The starting design is a nanobody set against the protein adenylyltransferase MntA from Thermococcus cleftensis, which it meets through CDR3, CDR2 and part of its framework.

Target: MAMLTLEEIESILTAHKKELRERFGVREIGVFGSYVRGEAKEDSDVDILVDFEEIPSLLKFIELEEYLEALLGLRVDLVMKSSLKSGIAKTVLREVVYV

Starting design: EVKLVESGGGLVQPGGSLRLSCAASGFTFSTYAVGWYRQTPGKQRDLVADIQPNGYPNYGDSVKGRFTISRDNTKNTVYLQMNSLKPEDTAVYYCAAGQIGLGSKTYWGQGTQVTVSS

Predicted starting complex, target first:
Amino acid sequence: MAMLTLEEIESILTAHKKELRERFGVREIGVFGSYVRGEAKEDSDVDILVDFEEIPSLLKFIELEEYLEALLGLRVDLVMKSSLKSGIAKTVLREVVYV
Amino acid sequence: EVKLVESGGGLVQPGGSLRLSCAASGFTFSTYAVGWYRQTPGKQRDLVADIQPNGYPNYGDSVKGRFTISRDNTKNTVYLQMNSLKPEDTAVYYCAAGQIGLGSKTYWGQGTQVTVSS
């Protein structure tokens, strides 16, 4: 089973930034968590931080997560920036690698 | 065990009204966005309406002004008031629950049929 590196994930996301913006309203997108810390394993989710031009409907958010899973071939844990709890926001925001 | 149980569907004439209910159990309802999606055979699901934990609603363009979503967190229930129904509203209506922006596990109900026909 092939894993992606952080650089490969960043490259794929960069290549699709226009569709992310136009179809899904994504303003910013980045990777955090185990992939950024070099701790990812074969069963690790890719932690993706996203910010939107407008808060999406539940269906649109689900569609985006599925879209990203299809692009990466990996499970994605999609987190909206405005939904971060104050207790973990500092850690996430320090480590996130925006694309 | 998570359950979402829809009720209130049925047959109604054009211009009529129905009220759908979705009773939820097995999760912390008050922290989930909940809503209604509909499926016509051969088409993808469409957003009808959803409502955030804080009560802010979103509506699909085709139902704005005719449908109203609400939630009662003390009863773990979401409601959809459907007024001025049209034949185009005919579909299976599904209740769904998820946490927007906190990583996803989305729960779906079994669906209730709404038929708008003269």
């Amino acid at each position: 089973m092939a894993m992606l590196t952080l650089e490969e994930i960043e490259s794929i996301l960069t290549a699709h930034k226009k569709e992310l913006r136009e179809r899904f309203g994504v303003r910013e997108i980045g990777v955090f968590g185990s992939y950024v810390r070099g701790e990812a394993k074969e069963d690790s989710d890719v932690d993706i931080l996203v910010d939107f031009e407008e808060i999406p409907s539940l269906l649109k958010f689900i569609e985006l997560e599925e879209y990203l899973e299809a692009l990466l071939g990996l499970r994605v844990d999609l987190v909206m920036k405005s939904s971060l709890k104050s207790g973990i926001a500092k850690t996430v925001l320090r480590e996130v690698v925006y694309v | 065990e998570v359950k979402l149980v829809e009720s209130g569907g049925g047959l109604v004439q054009p211009g009529g009204s129905l009220r759908l209910s979705c009773a939820a159990s097995g999760f912390t309802f008050s922290t989930y966005a909940v809503g209604w999606y509909r499926q016509t055979p051969g088409k993808q699901r469409d957003l009808v309406a959803d409502i955030q934990p804080n009560g802010y609603p979103n509506y699909g363009d085709s139902v704005k002004g005719r449908f109203t979503i609400s939630r009662d967190n003390t009863k773990n229930t979401v409601y959809l008031q459907m007024n001025s129904l049209k034949p185009e509203d005919t579909a299976v209506y599904y209740c769904a629950a998820g946490q927007i922006g906190l990583g996803s596990k989305t729960y779906w109900g079994q669906g209730t049929q709404v038929t708008v026909s003269s």

Numbering is sequential along each chain, not by an antibody scheme, and residues are the binder's unless marked as the target's. Framework residues Y37 and L47 rest on target L59, while D50 in CDR2 hydrogen-bonds to the backbone of target L58. In CDR3, I100 lies against target L58, F61 and M80, and G101 and G103 form backbone hydrogen bonds with target M80 and L78.

All structures and binding changes here are computed predictions, not observations. Each design makes replacements in the template, the best design so far.

## Design 1

Problem: In CDR3, Q99 has no lasting target contact and T106 touches target I62. Would Q99L+T106Y bind less well than the starting design?

Solution: No, it is predicted to bind slightly better, and it becomes the template. Y106 spans target L58, F61 and I62, while L99 makes no stable contact. An aromatic ring plausibly covers this hydrophobic helix face better than threonine, though neither replacement is tested alone.

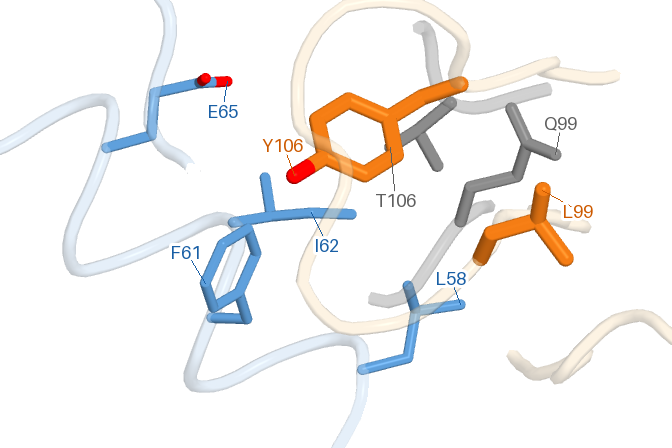
T106Y and Q99L with target L58, F61, I62 and E65; old side chains are gray, new ones orange and target residues blue. The close-ups each come from a single predicted structure, whose polar contacts are dashed; the text goes by what most predictions agree on, which may be fewer bonds.

## Design 2

Problem: Q52 and Y56 in CDR2 lack stable contacts, L102 touches target S83, and G103 pairs with the backbone of target L78. After Q52Y+Y56H+L102F+G103H, how well does the nanobody bind?

Solution: About as well as before, by prediction, so the template stays. The pose shifts: Y52 meets target I55, P56 and M80, H103 bonds to target D45 and D77, and F102 only grazes the surface. Losses elsewhere, including a salt bridge from R45 to target E66, may offset the gains.

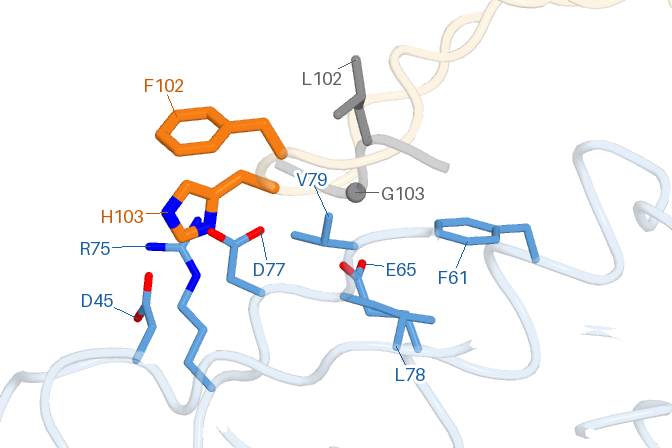
G103H and L102F near target D45, D77, L78 and V79.

## Design 3

Problem: A33 in CDR1 touches target L58, L102 and G103 meet target S83 and L78, and S104 now only brushes target D77. Does A33V+L102P+G103R+S104N help or harm binding?

Solution: Neither, really, in the model, and the template is unchanged. In a shifted pose, P102 rests on target V79, and N104 hydrogen-bonds to target E65 and the backbone of target L78. The R45 salt bridge is lost again, suggesting another even trade.

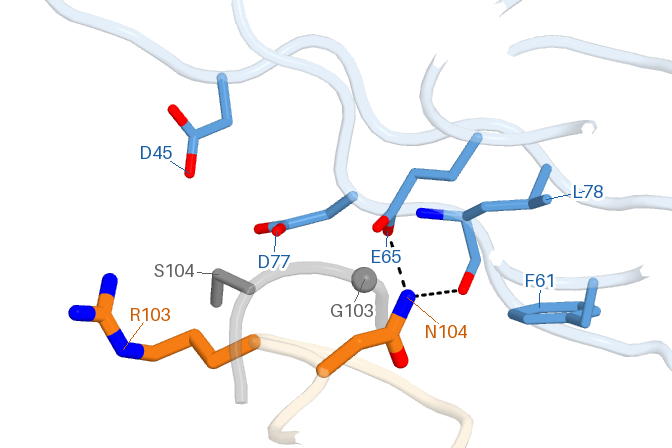
G103R and S104N near target D45, E65, D77 and L78, with the old binder laid onto the new pose.

## Design 4

Problem: Q52 has no regular partner, while L102, G103 and S104 lie by target S83, L78 and D77 respectively. True or false: Q52Y+L102F+G103H+S104N makes a weaker binder.

Solution: False, predicted binding is stronger, and this is the new template. The pose shifts, and F102 settles among target F32, V79, L84 and I88, a hydrophobic cluster suited to its ring. Y52 lies along target I55, P56 and S57, bonding to the proline's backbone, and N104 bridges target E65 and the backbone of target L78. Each replacement has appeared before without a gain, so the combination seems to matter.

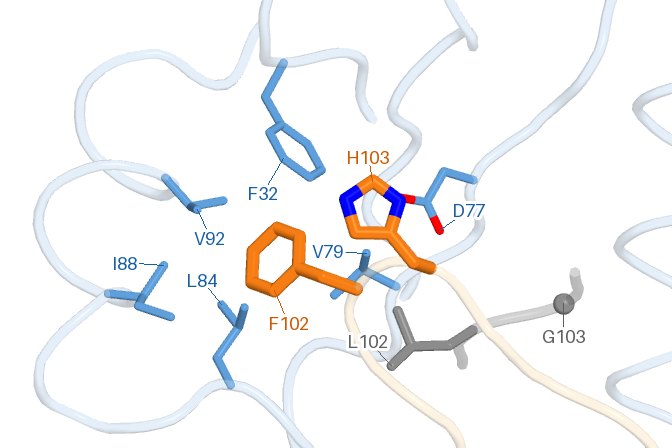
L102F and G103H with target F32, D77, V79, L84 and I88, the old binder overlaid on the new pose.

## Design 5

Problem: N54 in CDR2 makes no stable contact, I100 touches target L58, F61 and M80, and the H103 backbone bonds to target D77. Would N54D+I100L+H103R be worth keeping?

Solution: Yes, modelled binding improves, and it becomes the template. L100 keeps target L58 and F61, R103 keeps the backbone bond, and D54 finds no partner. These contacts do not explain the gain.

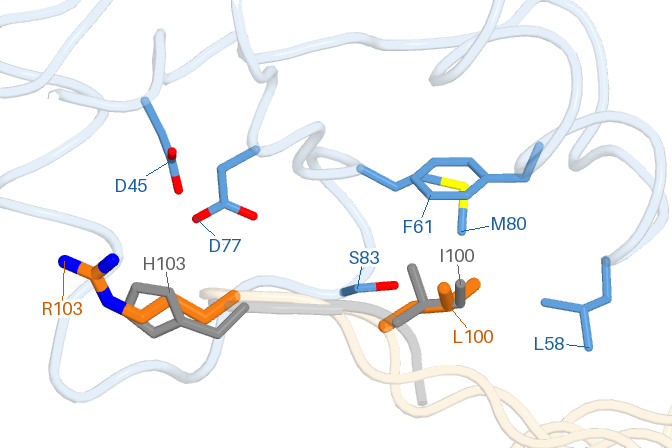
I100L and H103R with target D45, L58, F61, D77 and M80.

## Design 6

Problem: Neither T31 in CDR1 nor Y56 in CDR2 consistently touches the target. Would T31L+Y56H bind less well than the template?

Solution: No, it is expected to bind about as well, and the template stays. F102 picks up target V92, but neither new side chain engages MntA, which probably explains the indifference.

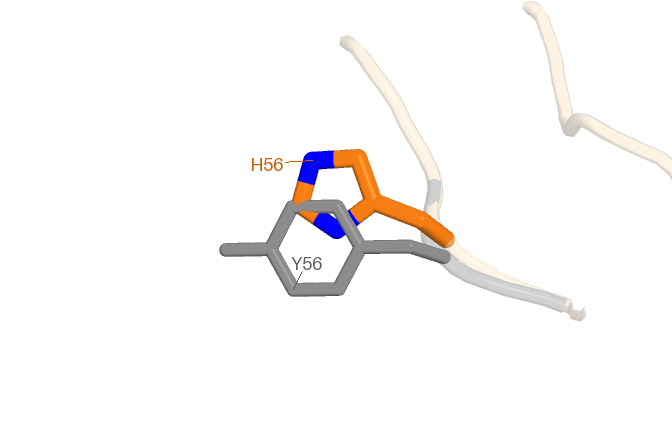
Y56H, with no target residue close enough to draw.

## Design 7

Problem: D50 bonds to the backbone of target L58, L100 touches target L58 and F61, and F102 touches target F32 and I88. After D50M+L100E+F102K, how well does the nanobody bind?

Solution: Far less well, by prediction, so the template stands. No reliable pose emerges from which to read contacts. Putting charges against two hydrophobic patches is probably costly, and methionine cannot supply the aspartate's hydrogen bond.

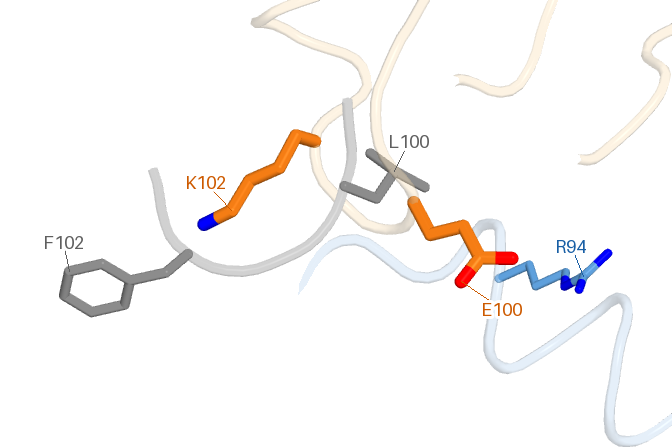
F102K and L100E with target R94, the old binder laid onto the new pose.

## Design 8

Problem: D50 and Y52 hold the target stretch from I55 to L58, G101 skims the target strand from D77 to V79, and N104 bonds to target E65 and L78. Does D50Y+Y52R+G101M+N104W help or harm?

Solution: It greatly harms predicted binding and is dropped. The nanobody cannot be placed with confidence. Three positions gain considerable bulk, so crowding and lost hydrogen bonds are both plausible causes.

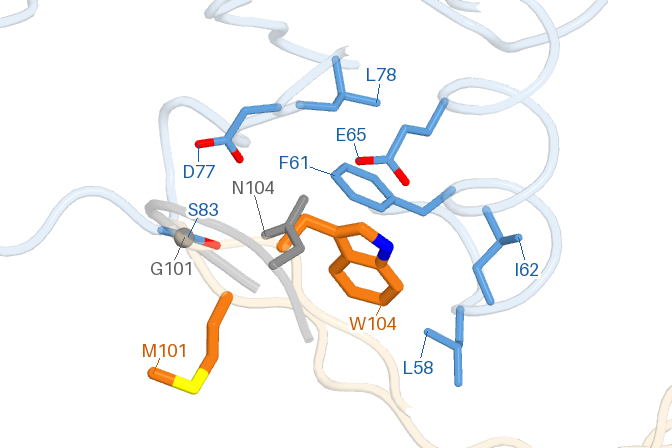
N104W and G101M near target F61, E65, D77 and L78.

## Design 9

Problem: N58 in CDR2 touches target S57, L100 and F102 cover the two hydrophobic patches, and N104 links target E65 and L78. True or false: N58Y+L100I+F102L+N104S weakens binding.

Solution: True, computed binding is far weaker, with no dependable pose, and the template remains. Three replacements restore starting residues, which may no longer suit the shifted pose, but the larger Y58 could also be responsible.

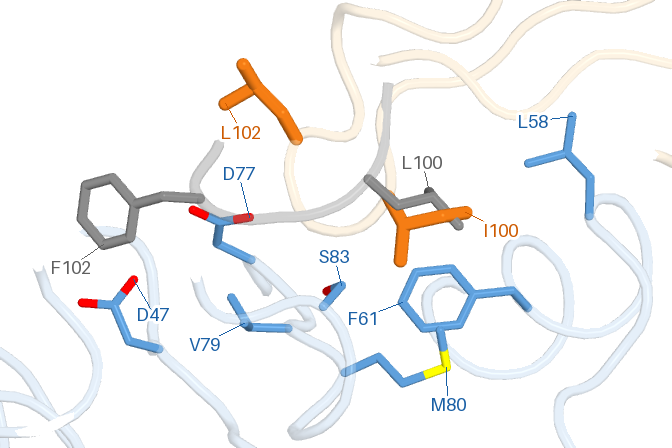
L100I and F102L with target L58, F61, V79 and M80.

## Design 10

Problem: G101 lightly touches the target strand, and N104 hydrogen-bonds to target E65 and L78. Would G101M+N104F be worth keeping?

Solution: No, predicted binding falls sharply and the pose becomes uncertain. Phenylalanine cannot make the amide's hydrogen bonds, and methionine may not fit where glycine lets the loop pass close to the strand.

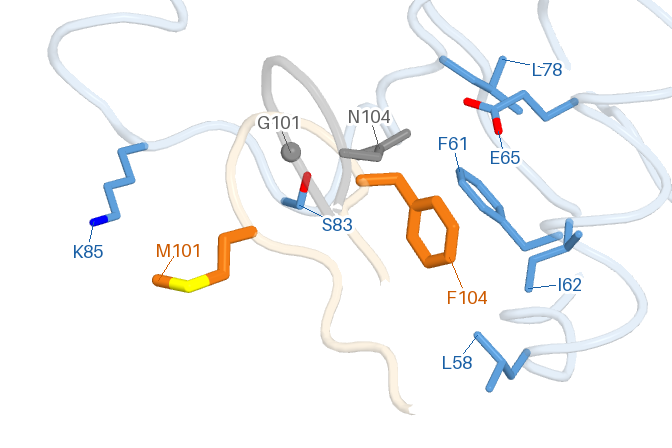
N104F and G101M near target F61, E65, L78 and S83.

## Design 11

Problem: T28 in CDR1 and L99 in CDR3 have no lasting contacts, and the R103 backbone bonds to target D77. Would T28I+L99K+R103H bind less well than the template?

Solution: Yes, it is predicted to bind less well and is set aside. H103 retains the backbone bond, while I28 and K99 have no stable partners. D50 loses its packing against target L58, but other contacts form, leaving the decline unexplained.

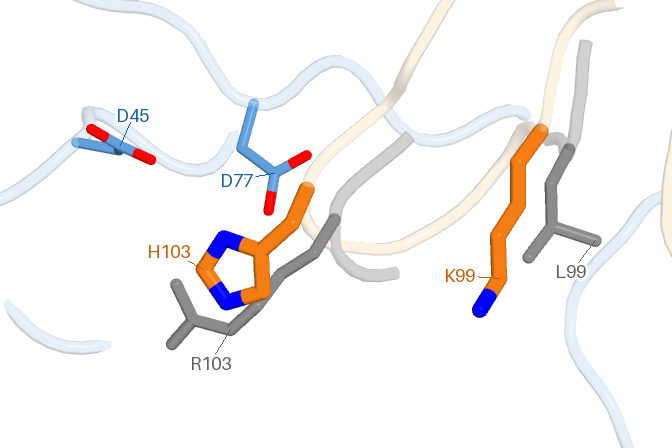
R103H and L99K with target D45 and D77.

## Design 12

Problem: G101 passes close to the target strand, and N104 joins that strand to target E65. After G101H+N104R, how well does the nanobody bind?

Solution: Much less well in the model, so the template holds. There is no trustworthy pose. Arginine could in principle pair with target E65, but complementary charge may be of little use if either new side chain lacks room.

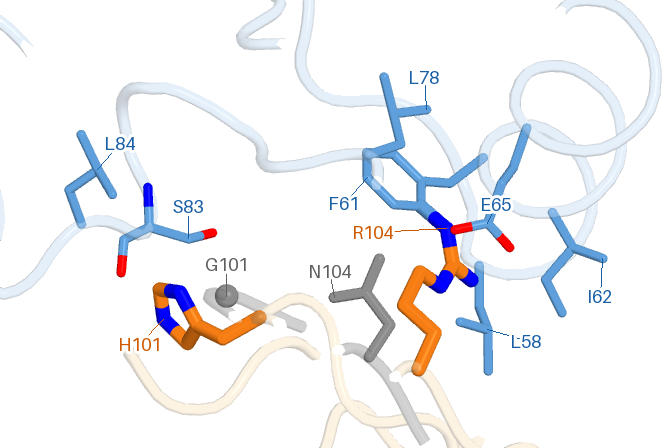
N104R and G101H near target F61, E65, L78 and S83.

## Design 13

Problem: G98 in CDR3 grazes target L58, and L100 rests on target L58 and F61. Does G98I+L100W help or harm?

Solution: It harms predicted binding severely and is not kept. No convincing pose is found. Both replacements are hydrophobic, like the patch, so excess bulk or the loss of glycine's flexibility is the likelier trouble.

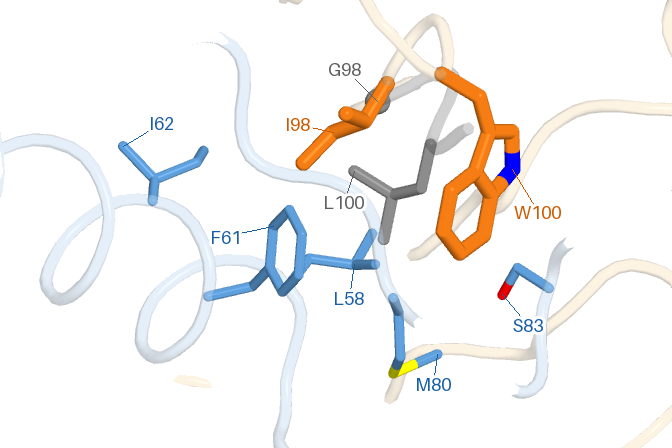
L100W and G98I with target L58, F61, I62 and M80.

## Design 14

Problem: A33 just reaches target L58, and R103 bonds through its backbone to target D77. True or false: A33V+R103H makes a weaker binder.

Solution: False, it is predicted to be far stronger and becomes the template. V33 still only brushes target L58, and H103 keeps the same bond. Elsewhere, Y52 gains target M80 and N58 bonds to the backbone of target P56, while D50 loses its packing on target L58. Valine may help seat the neighboring loops, but the contacts hardly explain so large a gain, and each replacement has also appeared in designs that did not improve.

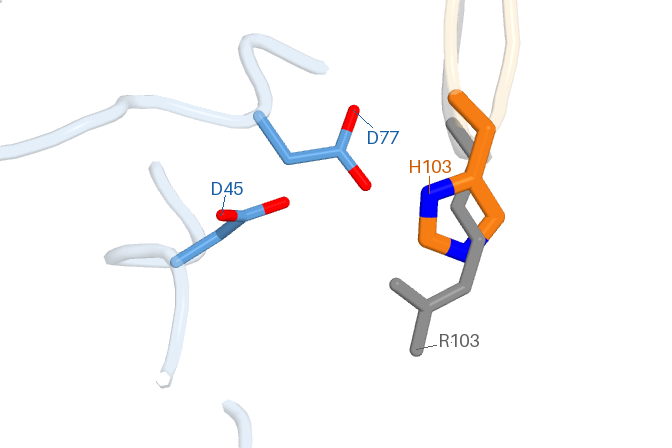
R103H with target D45 and D77.

## Design 15

Problem: Y52 touches target I55 and M80 and bonds to target P56, while Y106 covers target L58 and I62 and bonds to target E65. Would Y52Q+Y106T be worth keeping?

Solution: No, expected binding drops steeply, with no reliable placement. Restoring these starting residues removes two rings that both pack and hydrogen-bond, suggesting that the interface now depends on at least one of them.

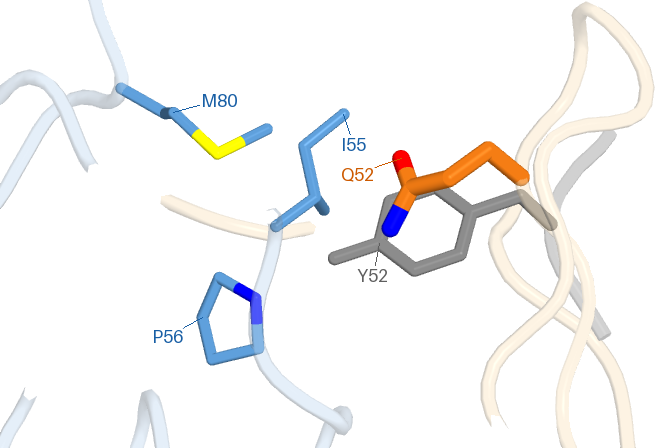
Y52Q with target I55, P56 and M80.

## Design 16

Problem: Y52 meets target I55, P56 and M80, L100 meets target L58 and F61, and N104 bridges target E65 and L78. Would Y52E+L100I+N104S bind less well than the template?

Solution: Yes, far less well by prediction, and the template stays. The pose is unresolved. Glutamate lacks the ring, isoleucine branches closer to the backbone than leucine, and serine may be too short to bridge; any of these could contribute.

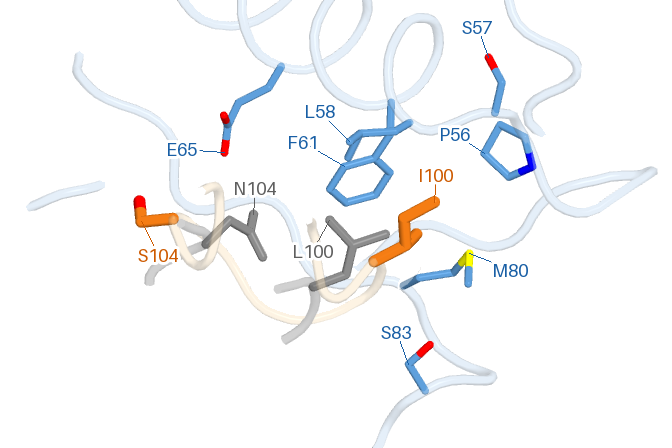
L100I and N104S near target L58, F61, E65 and M80.

## What MntA wants from a binder

The best overall is design 14, which carries A33V+Q52Y+N54D+Q99L+I100L+L102F+G103H+S104N+T106Y. It is predicted to bind far better than the start, with a confidently modelled interface.

Final design: EVKLVESGGGLVQPGGSLRLSCAASGFTFSTYVVGWYRQTPGKQRDLVADIYPDGYPNYGDSVKGRFTISRDNTKNTVYLQMNSLKPEDTAVYYCAAGLLGFHNKYYWGQGTQVTVSS

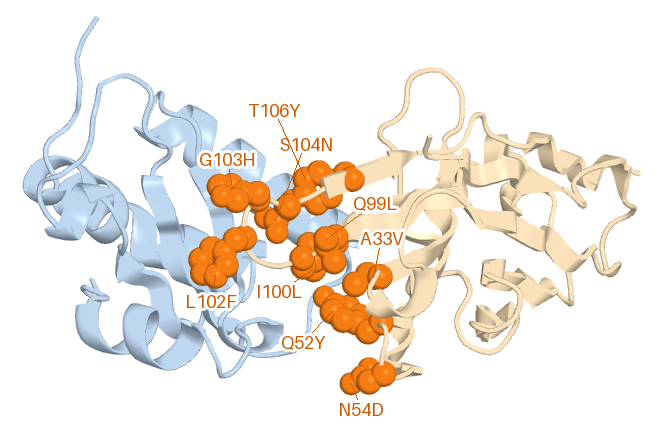
The whole final complex, with the target pale blue, the binder pale orange and side chains that differ from the start as orange spheres.

The predictions favor well-fitted hydrophobic side chains on two patches: L100 and Y106 on the target helix bearing L58, F61 and I62, and F102 among target F32, V79, L84 and I88. They also favor polar groups that reach the target's backbone: D50, Y52 and N58 around target P56 to L58, and N104 linking target L78 to the side chain of target E65. Framework Y37 and L47 complete the surface. V33 and H103 do best as a pair, although position 103 bonds through its backbone.

Because the replacements come in groups, the cautions apply to combinations. The predictions disfavor designs that put charges at 100 and 102, add bulk at G98 and L100 or at G101 and N104, or give up the tyrosines at 52 and 106.